The residue that stands out at this site is a tyrosine, exposed on a helix of the target with a second tyrosine close by. Beside that helix runs a greasy strand edge, with a lysine at either end of the patch. The target is a single-stranded DNA-binding protein from Peptostreptococcaceae, a family of proteins that coat and protect exposed single-stranded DNA. The binder is a 67-residue miniprotein.

Target sequence: MNNVCLVGRLTKDPEFKYIPKSGTPVATFTIAIDRDYVNKEGQKETDFIPVEVMGKSAEYCASYITKGRLVALKGEIRVDSYTDKKTEEKKDIYESSYKDGNVFRK

Starting binder: SRSVLEEMRDDYEELVRVLRANGIDSPADLRAARASYDAQVAEVERDGVEDADDYDYPLILILPDRQ

Co-folded model of the target and the binder:
Amino acid sequence: MNNVCLVGRLTKDPEFKYIPKSGTPVATFTIAIDRDYVNKEGQKETDFIPVEVMGKSAEYCASYITKGRLVALKGEIRVDSYTDKKTEEKKDIYESSYKDGNVFRK
Amino acid sequence: SRSVLEEMRDDYEELVRVLRANGIDSPADLRAARASYDAQVAEVERDGVEDADDYDYPLILILPDRQ
């Protein structure tokens, strides 16, 4: 089971595109989520979580959601694998989905 | 097989529980969440969607602007 619920604010208007081969609509945006507490330096930390929405909901996102809107969404965590061969190092990134901040598609 | 609308309803109820657990539960918040849900349900009904397996509709609730 891979389900997550997120509540946060868009940092920018969504980007919208169609996948060239399939014509599938895709909307991407990032939400900012403030943590409930401050760190030892008295600073409030914010997580920035990229979101990818495909299909009909992508059209909804592009039409109605704008920078600064508070949204609640449900999806699944995905860790994207790039051909990032430069370092050859396996990124612990692939092992730690939360550290990647990649949230996802649905 | 489950319908898209059944999955959207389950998702709505779960998201509302999460919102309430995090103190985002003013009457305005809940009205906006419901209006957002109703609008998305109407979109799905207008499209005549049948099978959840063929239709990814992640529910996204739009809440009021607040600081």
């Amino acid at each position: 089971m891979n389900n997550v619920c997120l509540v946060g604010r868009l940092t920018k208007d969504p980007e919208f595109k169609y996948i060239p081969k399939s014509g599938t609509p895709v909307a991407t945006f990032t939400i900012a989520i403030d943590r409930d507490y401050v760190n030892k330096e008295g600073q409030k930390e914010t997580d920035f979580i990229p979101v990818e929405v495909m299909g009909k909901s992508a059209e909804y996102c592009a039409s109605y959601i704008t920078k600064g809107r508070l949204v609640a969404l449900k999806g699944e965590i995905r860790v994207d694998s790039y051909t990032d061969k430069k370092t050859e190092e396996k990124k612990d990134i692939y092992e730690s989905s939360y550290k990647d901040g990649n949230v996802f598609r649905k | 097989s489950r319908s898209v609308l059944e999955e959207m309803r389950d998702d709505y109820e779960e998201l509302v529980r999460v919102l309430r657990a995090n103190g985002i539960d003013s009457p305005a918040d809940l009205r906006a969440a419901r209006a957002s849900y109703d609008a998305q349900v109407a979109e799905v009904e207008r499209d005549g969607v049948e099978d959840a397996d063929d239709y990814d509709y992640p529910l996204i609730l739009i809440l009021p602007d607040r600081q």

In target numbering, the tyrosines are Tyr60 and Tyr64, the strand edge runs from Arg69 to Lys74, and the lysines are Lys56 and Lys74. The starting binder laid helix 1 near Cys5, Ala72 and Lys74, helix 2 near Tyr60 and Lys56, and a short strand (residues 60 to 63) alongside the target's edge, pairing backbone to backbone with Leu70 and Ala72.

Nothing here was measured: the structures and the binding outcomes are all computed. Each mutant is compared with the reference, meaning the best design up to that point.

## Mutant 1: L15F + I60V

Following L15F + I60V, the complex with the target was predicted to be far less stable, so the reference stayed. In the reference, the binder's Leu15 on helix 1 lay against the target's Cys5, Ala72, Leu73 and Lys74, while Ile60 on the strand covered Val71. The mutant's modelled placement was too uncertain to give replacement contacts, so they can't explain the drop.

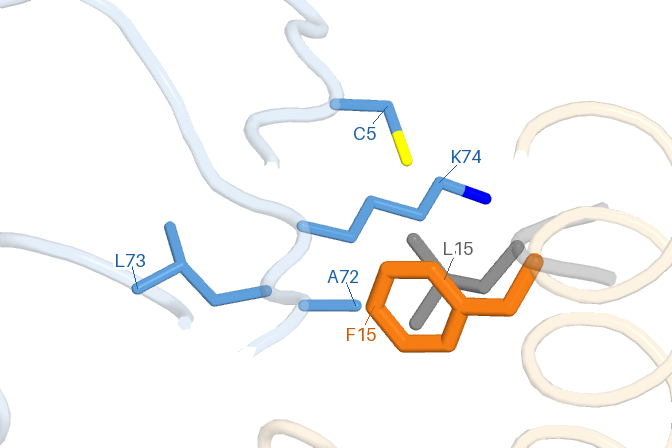
L15F on the binder, old side chain gray and new one orange, with the target's Cys5, Ala72, Leu73 and Lys74 in blue. Throughout, dashed lines are the polar contacts of just the one model drawn; the description keeps to bonds found in a majority of the models.

## Mutant 2: D11N + I60T

D11N + I60T on the binder: predicted binding far down vs. the reference, which was kept. Binder Asp11 had formed a salt bridge with the target's Lys74, and Ile60 had covered Val71. The new pose was again unreliable. One plausible factor is charge, since asparagine has none to pair with a lysine.

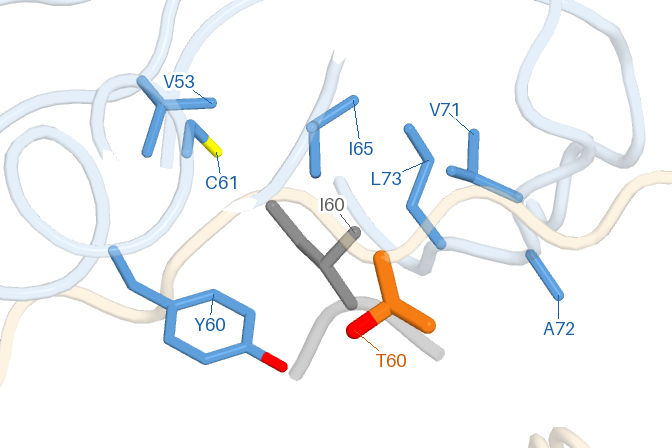
I60T on the binder, laid onto the earlier design's pose, with the target's Val71, Cys61, Ile65 and neighbors.

## Mutant 3: D11Q + E14G + D65Q

Following D11Q + E14G + D65Q, this binder was predicted to bind the target more weakly, and the reference held. Asp11 and Glu14 had both paired with the target's Lys74; Gln11 only grazed it, and Gly14 touched nothing lasting. At the binder's tail, Asp65 had bridged to Arg69. Gln65 lay against Arg69 instead, its side chain hydrogen-bonding to the backbone of Gly68. Losing negative charge around Lys74 probably hurt.

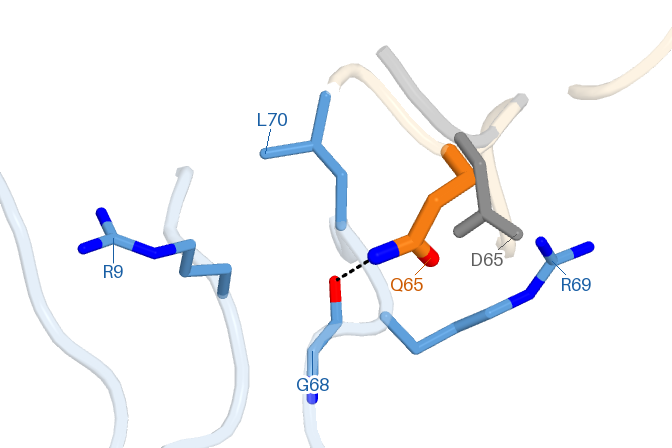
D65Q on the binder, with the target's Arg9, Gly68, Arg69 and Leu70.

## Mutant 4: P58I + I62V + D65P

Note: P58I + I62V + D65P was expected to strengthen the complex with the target, and this mutant became the reference. Pro58, in the loop before the strand, had rested on the target's Ser57. Ile58 also reached Val53 and Lys74, and its backbone kept the hydrogen bond to Ser57. Val62 still covered Tyr60 and Ile65 but let go of Tyr64, and Pro65 swapped the Arg69 salt bridge for plain contact. The extra greasy surface at 58 may have paid for those losses, though the three substitutions weren't separated.

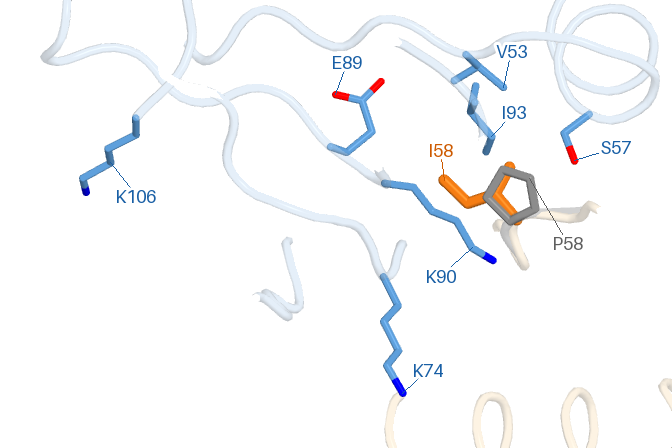
P58I on the binder, with the target's Val53, Ser57, Lys74, Lys106 and neighbors.

## Mutant 5: L15M + L59D + I60D

L15M + L59D + I60D weakened binding greatly in the prediction; the reference was unchanged. Leu15 had sat on the target's Cys5, Ala72 and Leu73, Leu59 had lightly brushed Ala72 through Lys74, and Ile60 had covered Val71. No trustworthy pose replaced them. A charged aspartate facing greasy Val71 is a likely problem.

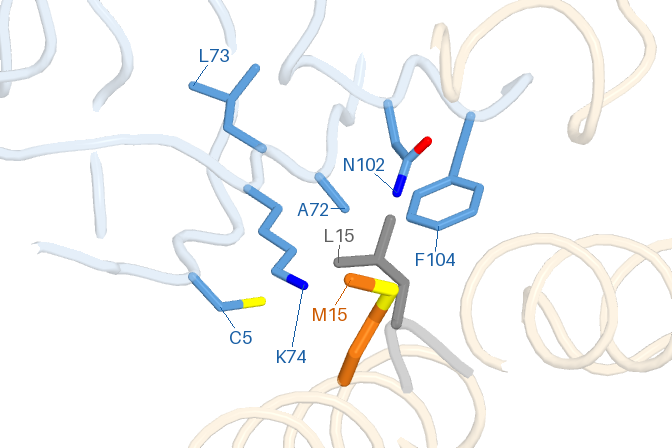
L15M on the binder, with the target's Cys5, Ala72, Leu73, Lys74, Asn102 and Phe104.

## Mutant 6: D11N + D56N + L63A

As a result of D11N + D56N + L63A, predicted affinity decreased sharply, and the reference stayed. Asn11 still touched the target's Lys74 and hydrogen-bonded to it, but without a salt bridge. Asn56 made only glancing contacts around Met54 and Lys56. Leu63 had paired with Leu70 through its backbone and covered it with its side chain; Ala63 kept only traces of that. The whole pose shifted, and the lost strand pairing probably contributed.

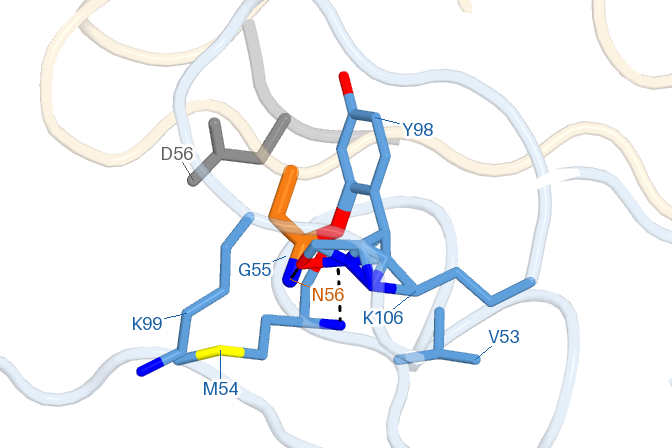
D56N on the binder, with the old binder laid onto the new pose and the target's Val53, Met54, Lys99, Lys106 and neighbors.

## Mutant 7: L15I + D56W + V62P

Following L15I + D56W + V62P, the complex with the target was predicted to be less stable, so the reference remained. Ile15 kept Leu15's contacts and added the target's Lys74. Trp56 found Met54, Tyr98 and Lys99, where Asp56 had held nothing. Pro62, however, left Tyr60 and Ile65 for Arg69, and Leu19 lost Val7 and Ala72 as the pose moved. Proline generally suits a strand poorly, which may be why new contacts elsewhere didn't help.

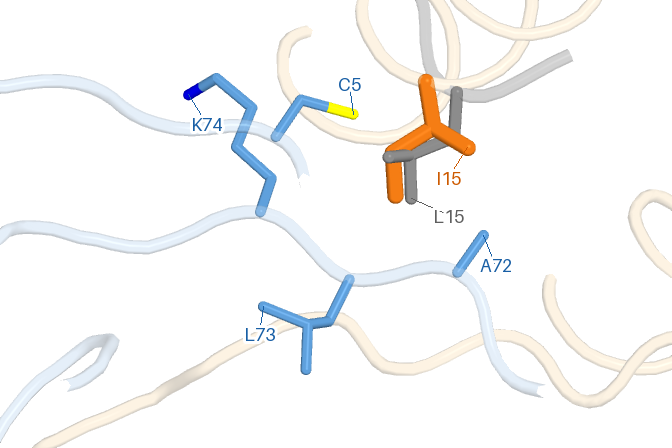
L15I on the binder, with the target's Cys5, Ala72, Leu73 and Lys74.

## Mutant 8: A39E + Q40F

A39E + Q40F on the binder: predicted binding up vs. the reference, and this mutant took its place. Both positions are on helix 2. Ala39 had touched nothing, while Glu39 lightly met the target's Tyr60 and Tyr64. Gln40 had already lain on Tyr60, and so did Phe40. An aromatic ring is probably a better partner for a tyrosine than a polar amide, but the pair was tested together.

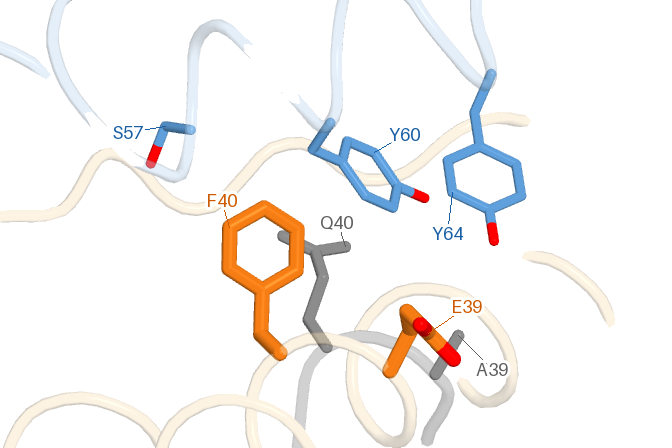
Q40F and A39E on the binder, with the target's Ser57, Tyr60 and Tyr64.

## Mutant 9: E14D + E43G + L61P

Following E14D + E43G + L61P, this binder was predicted to bind the target far more weakly; the reference stood. Glu14 had bridged to the target's Lys74, Glu43 to Lys56, and Leu61 had paired backbone to backbone with Ala72. The mutant's pose couldn't be trusted. Proline tends to break strand pairing, a reasonable suspicion at 61.

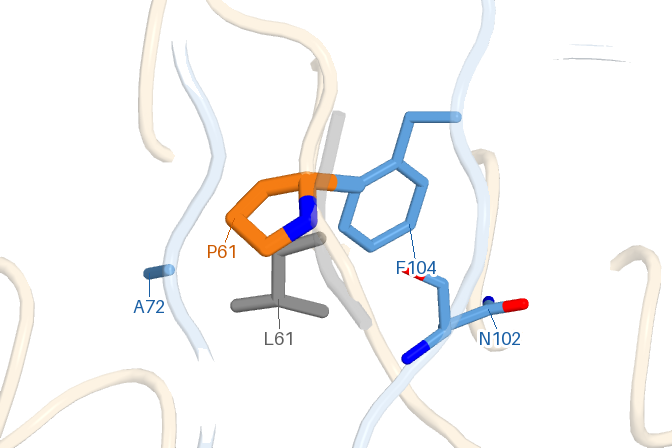
L61P on the binder, with the target's Ala72, Asn102 and Phe104.

## Mutant 10: E14S + E39M + L61Y

Note: E14S + E39M + L61Y was expected to weaken the complex with the target badly, leaving the reference in place. Glu14 had contacted the target's Cys5 and bridged to Lys74, Glu39 had skimmed the two tyrosines, and Leu61 had paired with Ala72. None of these could be followed into a dependable new pose. Serine carries no charge to offer Lys74, which may be part of the cost.

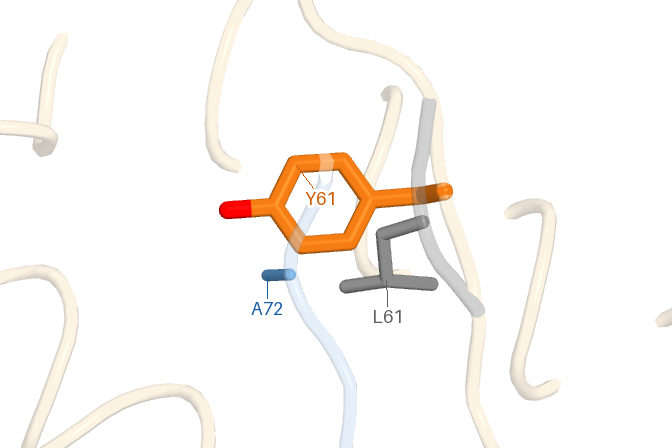
L61Y on the binder, with the target's Ala72.

## Mutant 11: F40Q + L59E + R66Y

F40Q + L59E + R66Y was predicted to weaken binding greatly, and the reference was retained. Gln40 still lay on the target's Tyr60. Leu59 had been joined to Lys74 backbone to backbone; Glu59 lost that link and gained nothing firm. Tyr66 gave up Arg66's contact with Leu70 for a faint one with Arg9. The pose shifted and Ile58 came off Val53. The missing backbone link is a likely contributor.

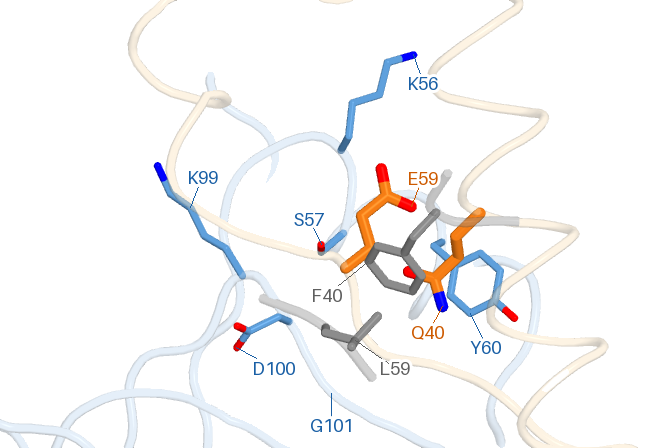
L59E and F40Q on the binder, with the target's Ser57, Tyr60, Lys99, Asp100 and neighbors.

## Mutant 12: D56K + Y57E + I60L

As a result of D56K + Y57E + I60L, predicted affinity decreased sharply; the reference didn't change. Leu60 actually touched more of the target than Ile60 had, adding Cys61, Ile65 and Leu73 to Val71. Elsewhere, Tyr57's backbone bond to Lys106 disappeared, as did Ser36's bond to Tyr60, Glu43's bridge to Lys56 and Ile58's backbone bond to Ser57. Those polar losses probably outweighed the greasy gain.

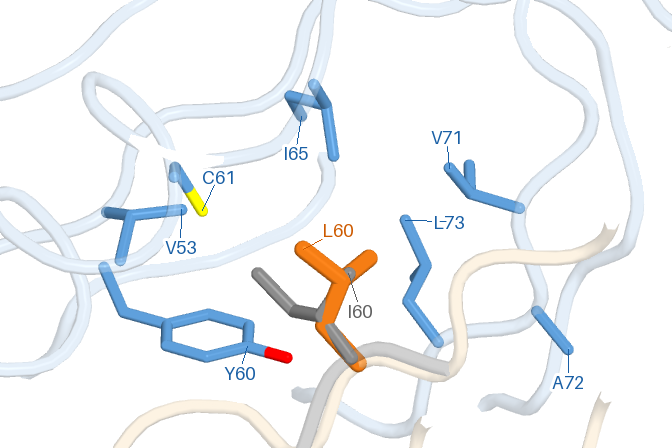
I60L on the binder, with the target's Cys61, Ile65, Val71, Leu73 and neighbors.

## Mutant 13: E14P + F40Y + L59I

Following E14P + F40Y + L59I, the complex with the target was predicted to be far less stable, and the reference stayed. Tyr40 kept the target's Tyr60 and added a hydrogen bond to Ser57, and Ile59 kept the backbone link to Lys74. Pro14 lost both Cys5 and Lys74. Proline is a poor fit inside a helix, so position 14 is the likelier source of trouble.

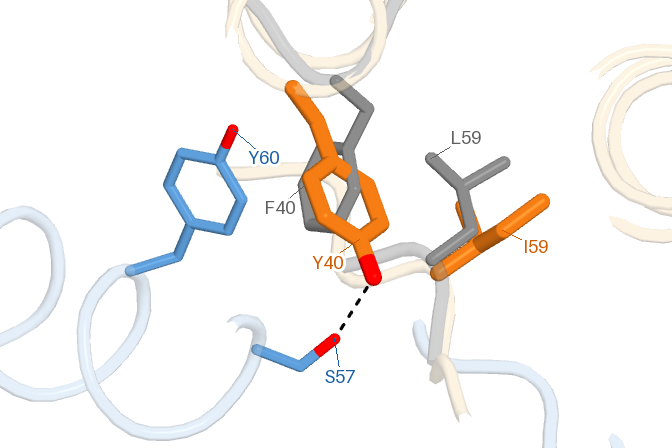
L59I and F40Y on the binder, with the target's Ser57 and Tyr60.

## Mutant 14: I24L + E43M + V49A

I24L + E43M + V49A on the binder: predicted binding up vs. the reference, so this mutant replaced it. Leu24, in the loop after helix 1, covered the target's Leu70 just as Ile24 had. Met43 lay along Lys56 but gave up Glu43's salt bridge. Position 49 touched nothing before or after. Glu39 settled more firmly on Tyr64, while Leu19 lost Val7. These contacts don't clearly account for the gain.

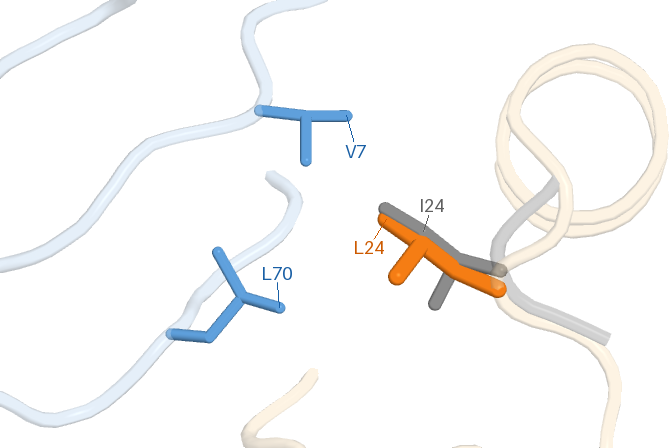
I24L on the binder, with the target's Val7 and Leu70.

## Mutant 15: L19I + Y55A

Following L19I + Y55A, this binder was predicted to bind the target more weakly, and the reference held. Ile19 stayed on the target's Ala72, and Ala55 traded a faint touch on Lys56 for one on Met54. The larger changes were indirect: Met43 left Lys56, Ile58 left Val53, and Leu59 lost its backbone link to Lys74. Those losses fit the decline, but which substitution caused them is unclear.

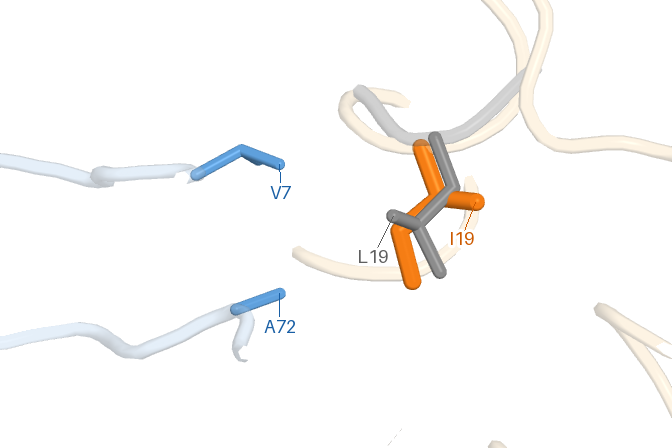
L19I on the binder, with the target's Val7 and Ala72.

## Mutant 16: M43E + I58G + L63A

Note: M43E + I58G + L63A was expected to weaken the complex with the target severely, so the reference was kept. Glu43 regained the salt bridge with Lys56, and Ala63 held its pairing and contact with Leu70. Gly58 kept its backbone bond to Ser57 but lost Val53. Glycine has no side chain to cover that spot, which probably mattered.

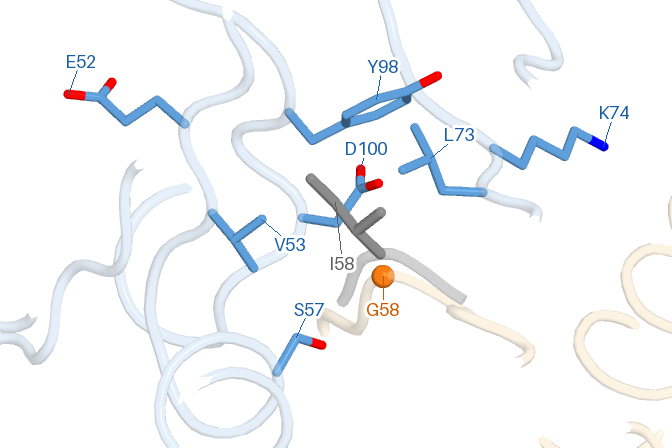
I58G on the binder, with the target's Val53, Ser57, Leu73, Lys74 and neighbors.

## Mutant 17: L15Y + F40I + P65Q

L15Y + F40I + P65Q weakened binding greatly in the prediction, and the reference survived. Leu15 had covered the target's Cys5, Ala72, Leu73 and Lys74, Phe40 had lain on Tyr60, and Pro65 had just reached Arg69. No reliable pose showed what followed. Isoleucine does give up the aromatic ring facing Tyr60, a possible cost.

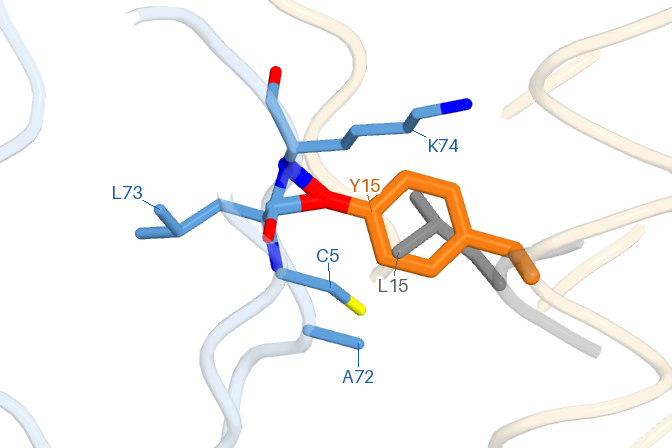
L15Y on the binder, with the target's Cys5, Ala72, Leu73 and Lys74.

## Mutant 18: E7Y + E14G + L24M

As a result of E7Y + E14G + L24M, predicted affinity decreased, and the reference stayed. Tyr7 touched nothing, as Glu7 had. Met24 kept the target's Leu70 and added Val7, and Ile58 gained Leu73, Lys74 and Lys106. Against that, Gly14 lost Cys5 and Lys74, Leu19 lost Ala72, and Val62 lost Ile65. Removing Glu14's charge beside Lys74 is a plausible reason.

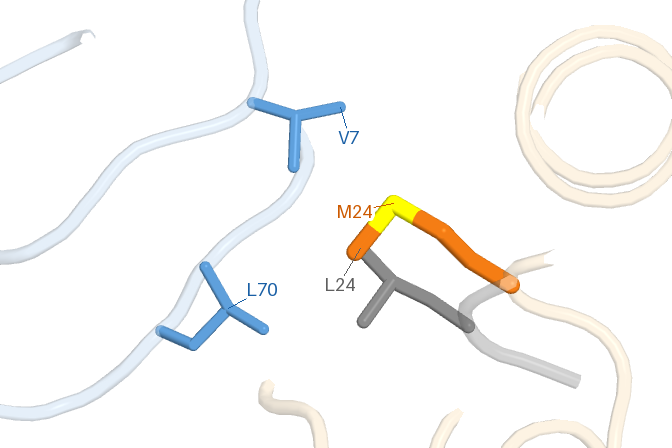
L24M on the binder, with the target's Val7 and Leu70.

## Where it ended up

The overall best was mutant 14, which carries P58I + I62V + D65P, A39E + Q40F and I24L + E43M + V49A. It was predicted to bind far more strongly than the starting binder.

Final binder: SRSVLEEMRDDYEELVRVLRANGLDSPADLRAARASYDEFVAMVERDGAEDADDYDYILILVLPPRQ

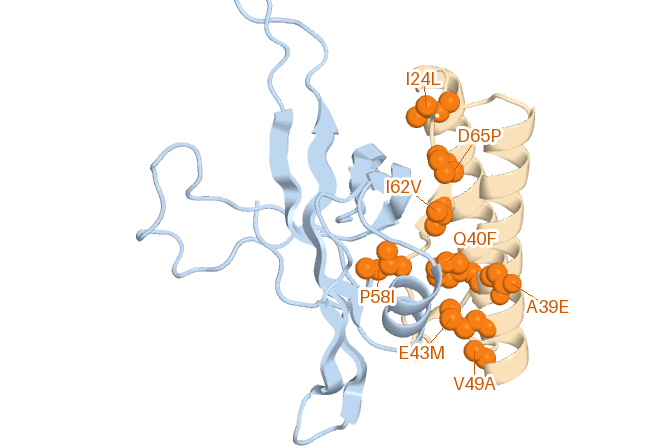
The whole final complex, target pale blue and binder pale orange, with the side chains that differ from the start as orange spheres.

## What this target wants from a binder

No substitution was tested alone, so these are leanings the predictions favor, not proven rules.

Near the target's Lys74, they favor acids at binder positions 11 and 14. Neutral replacements at either always came in losing mutants, and so did the shorter acid at 14. Leu15 belongs in the greasy patch beside them: phenylalanine, methionine, isoleucine and tyrosine all appeared in losing company.

For Tyr60, they favor phenylalanine at 40, with Glu39 alongside. Near Lys56, methionine at 43 came with a gain even though it cost a salt bridge, so charge there looks less essential.

Along the strand edge, keep the backbone pairing of Leu61 and Leu63, and the link from Leu59. Keep Ile60 too; valine, threonine, aspartate and leucine there all sat in losing mutants. A greasy side chain at 58 looks useful over Val53, and valine serves at 62. Avoid proline within the strand or at position 14, and acids at 59 or 60. Proline at 65, outside the strand, was in a winning mutant.

Finally, don't simply count contacts: several mutants gained some and were still predicted to bind worse.